Side-chain swaps in an antibody Fv modelled against S-adenosylmethionine decarboxylase proenzyme

The target was S-adenosylmethionine decarboxylase proenzyme from Actinomyces.

Target sequence: MSAVSLCSVSYKISGAEPHALNDLPTVESILLDAAWEAGLTAVSTAHHRFEPQGLSAVIILSESHIAAHTWPESGDGYVTLTSCRTLTPAQIEAVGEMVRRRLRARHVISSGTTL

Starting Fv, with heavy (HC) and light (LC) chains each numbered sequentially: VH: QVQLQQSDAELVKPGASVKISCKASGYTFTSYYMHWAKQKPEQGLEWIGYINISDGEIKYNEKFKGKATLTADKSSSTAYMQLNSLTSEDSAVYFCKRGMIYHWGQGTTLTVSS VL: DIQMTQSPASLSVSVGETVTITCRASENVYLDLAWYQQKQGKSPQLLVYAISYLADGVPSRFSGSGSGTQYSLKINSLQSEDFGSYYCQHFIDRVGTFGGGTRLEIK

In silico complex, binder last:
Amino acid sequence: MSAVSLCSVSYKISGAEPHALNDLPTVESILLDAAWEAGLTAVSTAHHRFEPQGLSAVIILSESHIAAHTWPESGDGYVTLTSCRTLTPAQIEAVGEMVRRRLRARHVISSGTTL
Amino acid sequence: QVQLQQSDAELVKPGASVKISCKASGYTFTSYYMHWAKQKPEQGLEWIGYINISDGEIKYNEKFKGKATLTADKSSSTAYMQLNSLTSEDSAVYFCKRGMIYHWGQGTTLTVSS
Amino acid sequence: DIQMTQSPASLSVSVGETVTITCRASENVYLDLAWYQQKQGKSPQLLVYAISYLADGVPSRFSGSGSGTQYSLKINSLQSEDFGSYYCQHFIDRVGTFGGGTRLEIK
């Protein structure tokens, strides 16, 4: 019996460009890129488009997931990433910075938990 | 802008070793895996392996174990691939690439000639 | 180890024709599949990722499809700038295995 490590990281996004937050291909490509850079296997995706705007998108990974929820009307969103592998502080920060740049966000704040 | 600048073309004799460099800029070097690929003239691409810059984890394609050695220098943001015991079959263009799919170096041509 | 078998190895076609290139994986690679275009003397350029998503700036005449172990890249109404080599790649378990390539030439 070996313990399964859990790494869970949340990213809070503020001041992001509304068009990017409402563009499903943009949001999904960010999630896929983050997962692949962490060495995770993408299995499938699911999403929902809200009226009049806003997205929920998830990438199912072989052992975890990465998801985004957006509010274009306020420029807000969040991304959650779970992994059975420990991410280093540098990796966590790099994902946050990629999200910030790709969404043209004013701020992206992260917090993680390892169990 | 993400940029991967590889070292210049090499002409070497059989049996020698060569070390190809890949200098990274425009991103946080320690946050991404660095992959290497081989392309022989008029032939396809072969994946050689990766190094996780953050913790030093390395994985090789079985075909290249013993042939290639991957290293990195965090202070200079440079990844390296050493190829040993060169033969004419090692003559190829070698690419570094950041991560799984996007950013490629310009390629380094290696010619092994007697 | 997951093998990628790409076909055809080469193809002579005319501008305006439709081309389909296939890759067969020995196991399911899920969404961890990309297609690249490589012009002579250049580095590969990403065309399609996650089976069917076009990379930025890639014309809509390119499309990817597939599931399970079989994947395809389709080029509708081929243009002169589309000649070159094409590769599929999977990324399962951080392995970056390529298909054998397809050389697309002007007839």
């Amino acid at each position: 019996m070996s313990a399964v490590s859990l790494c869970s990281v949340s990213y809070k996004i503020s001041g992001a460009e509304p068009h990017a937050l409402n563009d499903l291909p943009t949001v999904e490509s960010i999630l896929l890129d983050a997962a692949w850079e962490a060495g995770l296997t993408a299995v499938s995706t699911a999403h929902h488009r809200f009226e009049p705007q806003g997205l929920s998108a998830v990438i199912i990974l072989s052992e975890s997931h990465i998801a985004a929820h957006t509010w274009p009307e306020s420029g807000d969103g969040y991304v959650t990433l779970t992994s059975c592998r420990t991410l280093t502080p540098a990796q966590i920060e790099a994902v946050g910075e990629m999200v910030r740049r790709r969404l043209r966000a004013r701020h992206v704040i992260s917090s993680g938990t390892t169990l | 802008q993400v940029q991967l600048q590889q070292s210049d073309a090499e002409l070497v004799k059989p049996g020698a070793s060569v070390k190809i460099s890949c200098k990274a800029s425009g991103y946080t070097f320690t946050s991404y895996y660095m992959h290497w690929a081989k392309q022989k003239p008029e032939q396809g691409l072969e994946w050689i392996g990766y190094i996780n810059i953050s913790d030093g984890e390395i994985k090789y394609n079985e075909k290249f174990k013993g042939k290639a050695t991957l290293t990195a220098d965090k202070s200079s943001s440079t990844a390296y691939m050493q190829l040993n015991s060169l033969t004419s079959e090692d003559s190829a263009v070698y690419f570094c690439k950041r991560g799984m799919i996007y950013h490629w170096g310009q390629g380094t041509t290696l010619t092994v000639s007697s | 180890d997951i093998q990628m078998t790409q076909s055809p190895a080469s193809l002579s076609v005319s501008v305006g024709e439709t081309v389909t290139i296939t890759c067969r994986a020995s196991e399911n690679v899920y969404l961890d599949l990309a297609w690249y275009q490589q012009k002579q003397g250049k580095s590969p350029q990403l065309l399609v990722y996650a089976i069917s998503y076009l990379a930025d700036g890639v014309p809509s005449r390119f499309s990817g499809s597939g599931s399970g172990t079989q994947y395809s890249l389709k080029i509708n109404s081929l243009q002169s700038e589309d000649f070159g080599s094409y590769y599929c790649q999977h990324f399962i378990d951080r392995v970056g295995t390529f298909g054998g390539g397809t050389r697309l030439e002007i007839k």

All structures and outcomes described here were computed, and none was measured by experiment.

With HC I101P, the Fv was predicted to bind far less strongly than the starting design. Ile101, in CDR-H3, had packed against Trp36 on a target helix, whereas the proline variant could not be placed reliably. Proline restricts the backbone and lacks an amide hydrogen, so it may have distorted the loop.

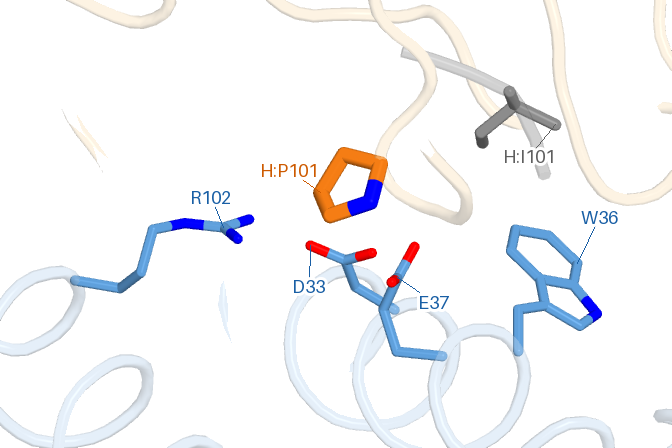
HC I101P laid onto the earlier design's pose near target Asp33, Trp36 and Glu37, with the old side chain gray, the new one orange and target residues blue. These views use one predicted model apiece and draw its polar contacts as dashes; the discussion ignores those that don't recur across predictions.

In the model, LC D32N appeared to leave the Fv better at binding, and it became the working design. Asp32, in CDR-L1, had hydrogen-bonded to target Trp36 and the Ala42 backbone while resting against Thr41. Asparagine preserved these interactions and also packed on Ala42. A neutral amide of similar size probably suited this site because it could hydrogen-bond without the cost of burying a charge.

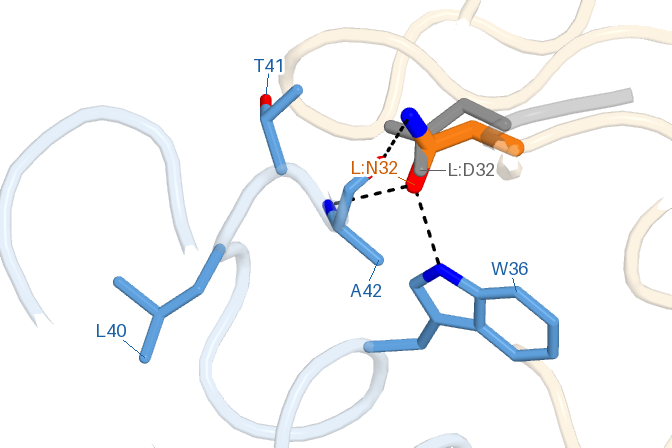
LC D32N with target Trp36, Thr41 and Ala42.

For predicted binding, LC L31F/R94Q was highly detrimental. Leu31 had lain along target Ala42, Val43 and Ser44, forming a backbone-to-backbone hydrogen bond with Ala42. Phenylalanine reached toward Thr45 and lost that bond. In CDR-L3, Gln94 bonded to the target's Gly39 backbone, where Arg94 had bonded to that of Ala38, and target Arg85 changed its salt-bridge partner from LC Asp93 to HC Glu57. The larger ring may have displaced CDR-L1, although neither swap could be blamed alone.

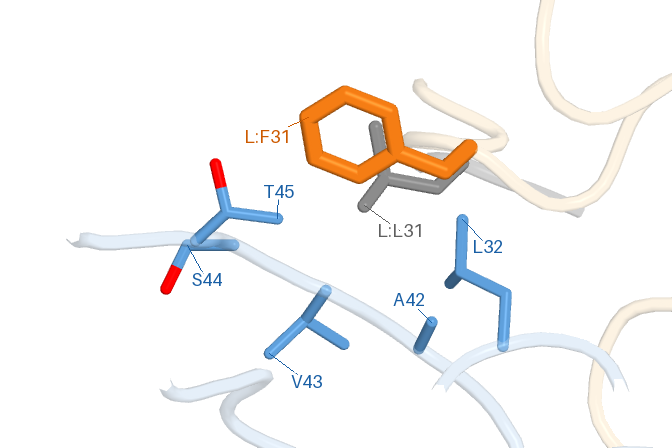
LC L31F with target Ala42, Val43, Ser44 and Thr45.

According to the structural model, LC Y30F/I92Q decreased binding. Phe30 packed on target Val43 as tyrosine had, and Gln92 sat closer against Thr41 than isoleucine had. LC Asp93, however, traded its salt bridge with Arg85 for a hydrogen bond to Thr41, while HC Ser31 and Met100 lost their packing on Ala94 and Trp36, respectively. These distant losses suggested a small shift of the whole Fv.

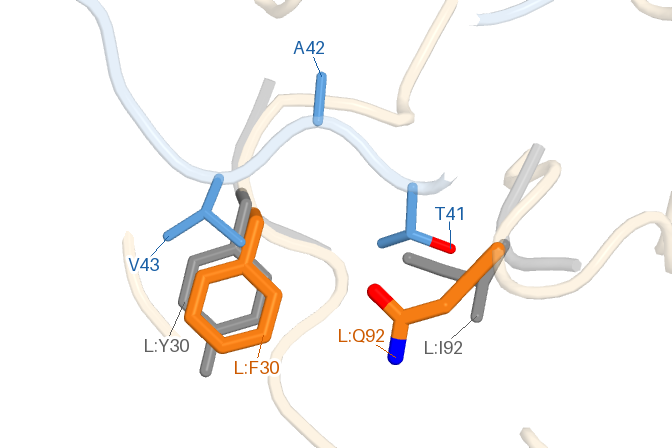
LC Y30F/I92Q with target Thr41, Ala42 and Val43.

HC I101P, now made in the design carrying LC Asn32, seemed to diminish predicted affinity severely. Here Ile101 had only grazed target Asp33, yet proline again left the Fv without a dependable placement. With so little side-chain contact to lose, an effect on the CDR-H3 backbone was the likelier explanation.

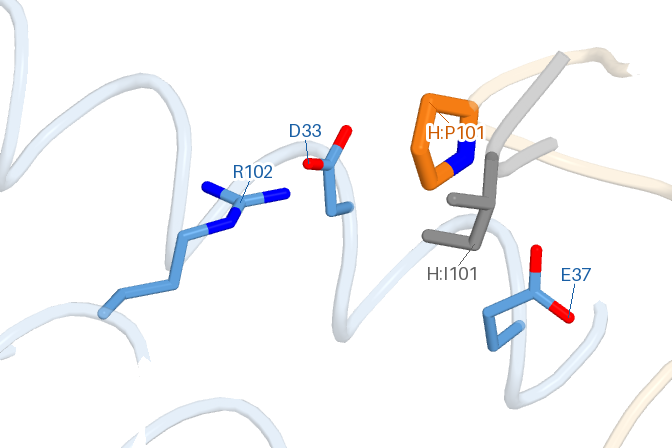
HC I101P with target Asp33, Glu37 and Arg102.

When HC M100R/LC Y30L was assessed, it was predicted to fall far short of the working design. Met100 had packed on target Trp36 and hydrogen-bonded through its backbone to Glu37, and Tyr30 had covered Val43. The variant gave no trustworthy complex. Either a charge introduced beside the tryptophan or the loss of the ring over the valine could have contributed.

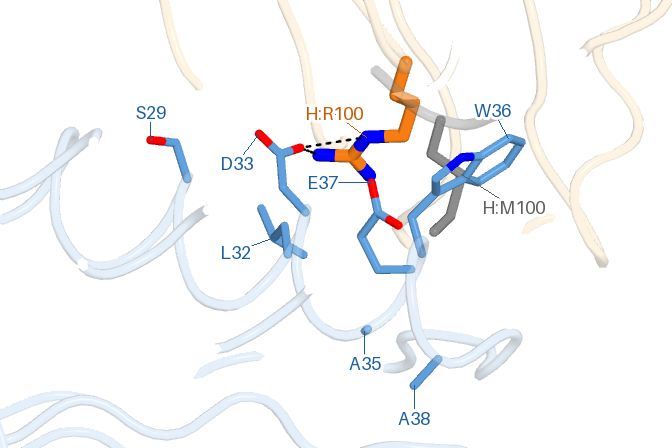
HC M100R with target Asp33, Trp36 and Glu37.

Given LC R94D, the Fv was expected to bind less strongly. Arg94 had hydrogen-bonded to the target's Ala38 backbone and packed on Gly39, despite lying near the like-charged Arg85. Aspartate gave up those contacts and formed a salt bridge with Arg85, but the bridge from neighbouring LC Asp93 disappeared. The apparent charge correction thus seemed only to relocate an existing interaction, at the expense of the long side chain's hold on the target.

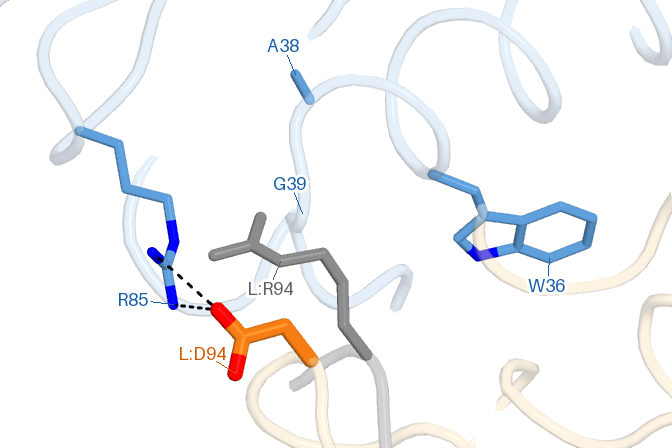
LC R94D with target Ala38, Gly39 and Arg85.

HC M100W/I101L appeared to make the modelled Fv a poorer binder. Leu101 gained packing on target Trp36, but the bulky Trp100 made only marginal contact with it and lacked methionine's backbone hydrogen bond to Glu37. The bridge from LC Asp93 to Arg85 was also lost. A flexible methionine may have fitted against this helix more easily than a rigid ring, though the two swaps were not separated.

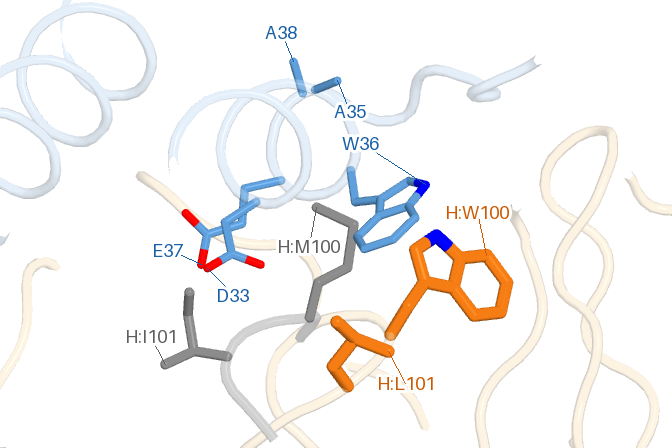
HC M100W/I101L with target Asp33, Trp36 and Glu37.

As far as computed binding went, HC Y32V/LC A50E was very damaging. Tyr32, in CDR-H1, had spanned target Glu37 and Ala94, while Ala50, in CDR-L2, had sat against Trp36. No credible binding position emerged for the variant. Valine was plausibly too short to span the two helices, and glutamate too large and polar beside the tryptophan, but either might have been sufficient.

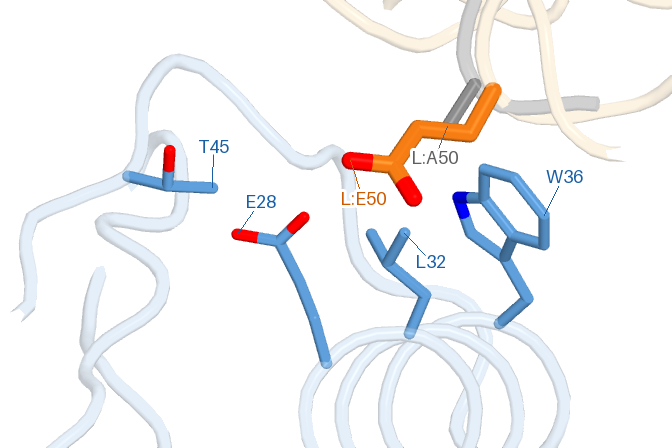
LC A50E with target Glu28, Leu32 and Trp36.

The structural model indicated that LC S52N/Y53R increased binding, and both swaps entered the working design. Position 52 made no consistent target contact as either residue. At position 53, a hydrogen bond from tyrosine to target Glu28 became a salt bridge from arginine, which also packed on Leu32. Pairing with this acidic helix residue was the likelier source of the gain, though it was not tested alone. The gain came despite loss of the bridge between LC Asp93 and Arg85.

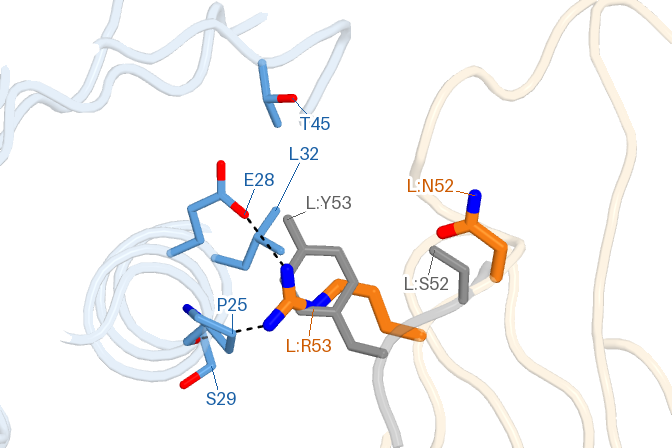
LC Y53R/S52N with target Glu28, Ser29 and Leu32.

LC L31P seemed to reduce modelled affinity sharply, and the complex could no longer be predicted with confidence. Leu31 had combined packing along the edge of a target strand with the backbone hydrogen bond to Ala42. Proline cannot donate such a bond and offers less reach. Together with the earlier phenylalanine variant, this suggested that close backbone pairing mattered here.

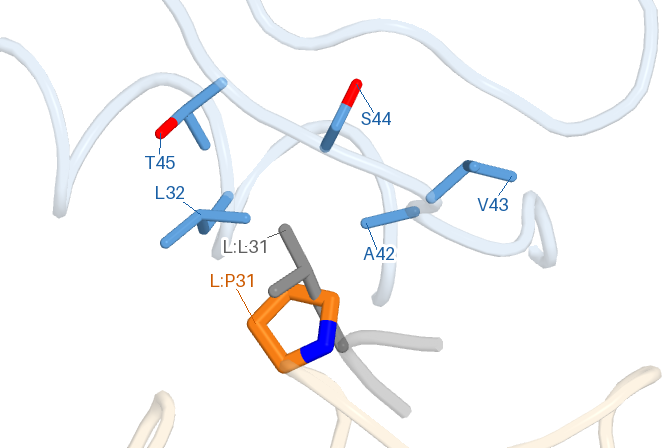
LC L31P with target Ala42, Val43 and Ser44.

On assessment, LC N32V was predicted to underperform the working design by a wide margin, with no settled position on the target. Valine's branched, nonpolar side chain could not reproduce the hydrogen bonds from Asn32 to target Trp36 and the Ala42 backbone. Since aspartate had been workable and asparagine better, the site appeared to need a small polar group, preferably uncharged.

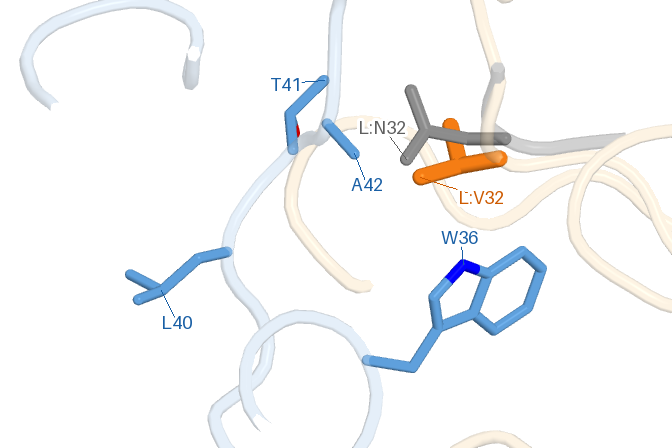
LC N32V with target Trp36, Thr41 and Ala42.

Edited by HC Y102R, the Fv was predicted to bind more strongly, and the swap was carried forward. Tyrosine had simply packed on target Asp33, whereas arginine kept that packing and added a salt bridge. This apparently outweighed its proximity to the target's own Arg102. Elsewhere, LC Tyr49 gained packing on Leu32, and LC Arg94 gained a hydrogen bond to the Glu37 backbone.

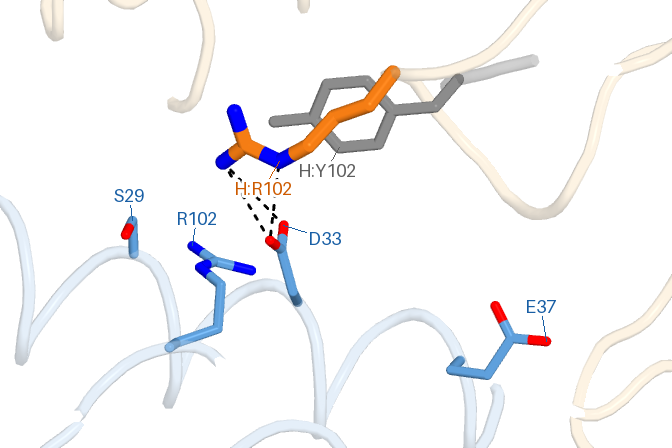
HC Y102R with target Asp33, Glu37 and Arg102.

In the model, HC S31L/Y32F appeared to improve binding, and the pair joined the working design. Ser31 had touched only target Ala94, while leucine also covered Ala90 and Glu93. Phe32 kept tyrosine's contact with Glu37 and extended to Ala94, Glu97 and Met98. Nearby, HC Thr28 and Tyr33 gained hydrogen bonds to Glu97 and Gln91, respectively, although HC Met100 and LC Tyr49 came away from Trp36. Together, the more hydrophobic side chains seemed to seat CDR-H1 closer to the alanine-bearing helix.

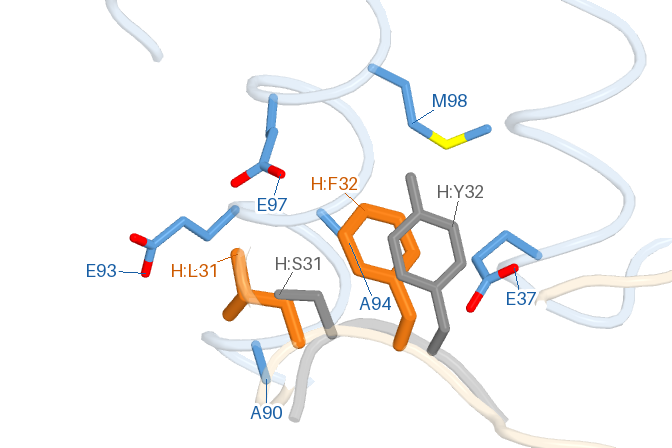
HC Y32F/S31L with target Glu37, Ala90, Glu93, Ala94, Glu97 and Met98.

In terms of predicted binding, HC G99R/LC D93Y was detrimental. Arg99, like glycine, hardly reached target Glu37 and formed no salt bridge. Tyr93 merely brushed Thr41 and forfeited the bridge to Arg85, which aspartate had by then regained. HC Thr28 and Phe32 also lost their contacts with Glu97. The added bulk may have unsettled the fit without supplying useful interactions.

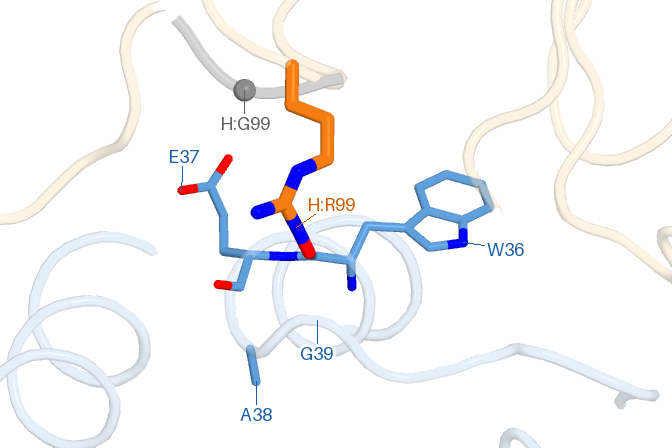
HC G99R with target Trp36, Glu37 and Ala38.

According to the model, HC Y33I left binding about the same, and the working design retained tyrosine. Isoleucine lost the hydrogen bond to target Gln91 but preserved the backbone hydrogen bond to Glu37. The side-chain bond therefore seemed to contribute little.

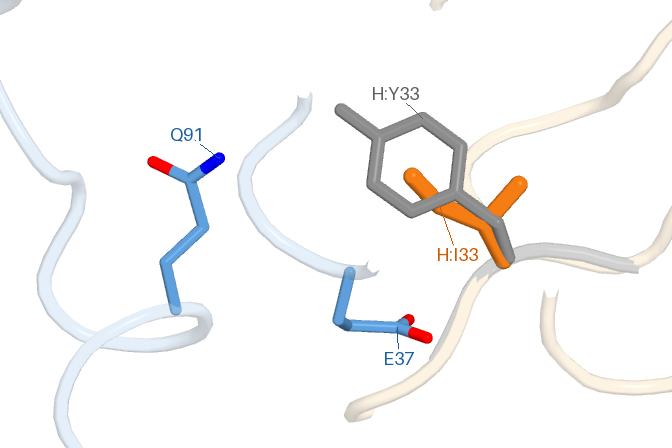
HC Y33I with target Glu37 and Gln91.

The best design overall carried HC S31L/Y32F/Y102R and LC D32N/S52N/Y53R. It had a confidently modelled interface and was predicted to bind far better than the starting Fv.

Final sequence: VH: QVQLQQSDAELVKPGASVKISCKASGYTFTLFYMHWAKQKPEQGLEWIGYINISDGEIKYNEKFKGKATLTADKSSSTAYMQLNSLTSEDSAVYFCKRGMIRHWGQGTTLTVSS VL: DIQMTQSPASLSVSVGETVTITCRASENVYLNLAWYQQKQGKSPQLLVYAINRLADGVPSRFSGSGSGTQYSLKINSLQSEDFGSYYCQHFIDRVGTFGGGTRLEIK

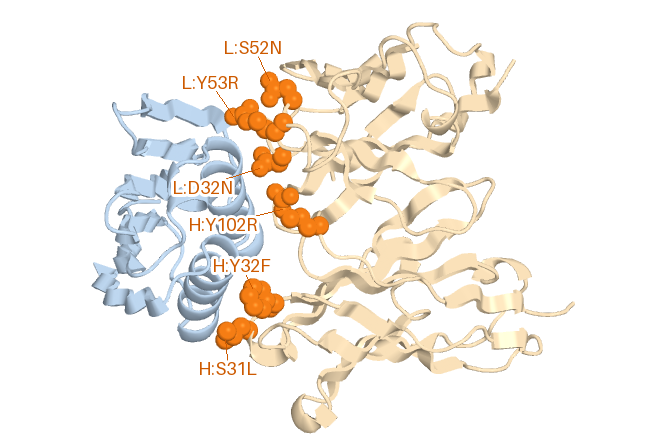
The final complex, with the target pale blue, the Fv pale orange and side chains that differ from the start shown as orange spheres.

Overall, the predictions favored a binder that surrounded target Trp36 and held the adjoining loop and strand. This called for a small neutral amide at LC 32 to bond with Trp36 and Ala42, and leucine at LC 31 with its backbone paired to Ala42. HC Ile101 and LC Phe91 supplied nonpolar packing on Trp36. The acidic Glu28 and Asp33 were best met by arginines at LC 53 and HC 102, and the helix from Ala90 to Met98 by leucine and phenylalanine at HC 31 and 32. Arginine was also preferred at LC 94, where it reached the target backbone, while HC 33 tolerated a different side chain.

The predictions disfavored proline at HC 101 or LC 31, valine at LC 32 and charge reversal at LC 94. Bulky or charged replacements at HC 99, HC 100 and LC 50 also fared poorly, though only in paired swaps. Added charge appeared most useful where it reached an unpaired partner and preserved the surrounding contacts.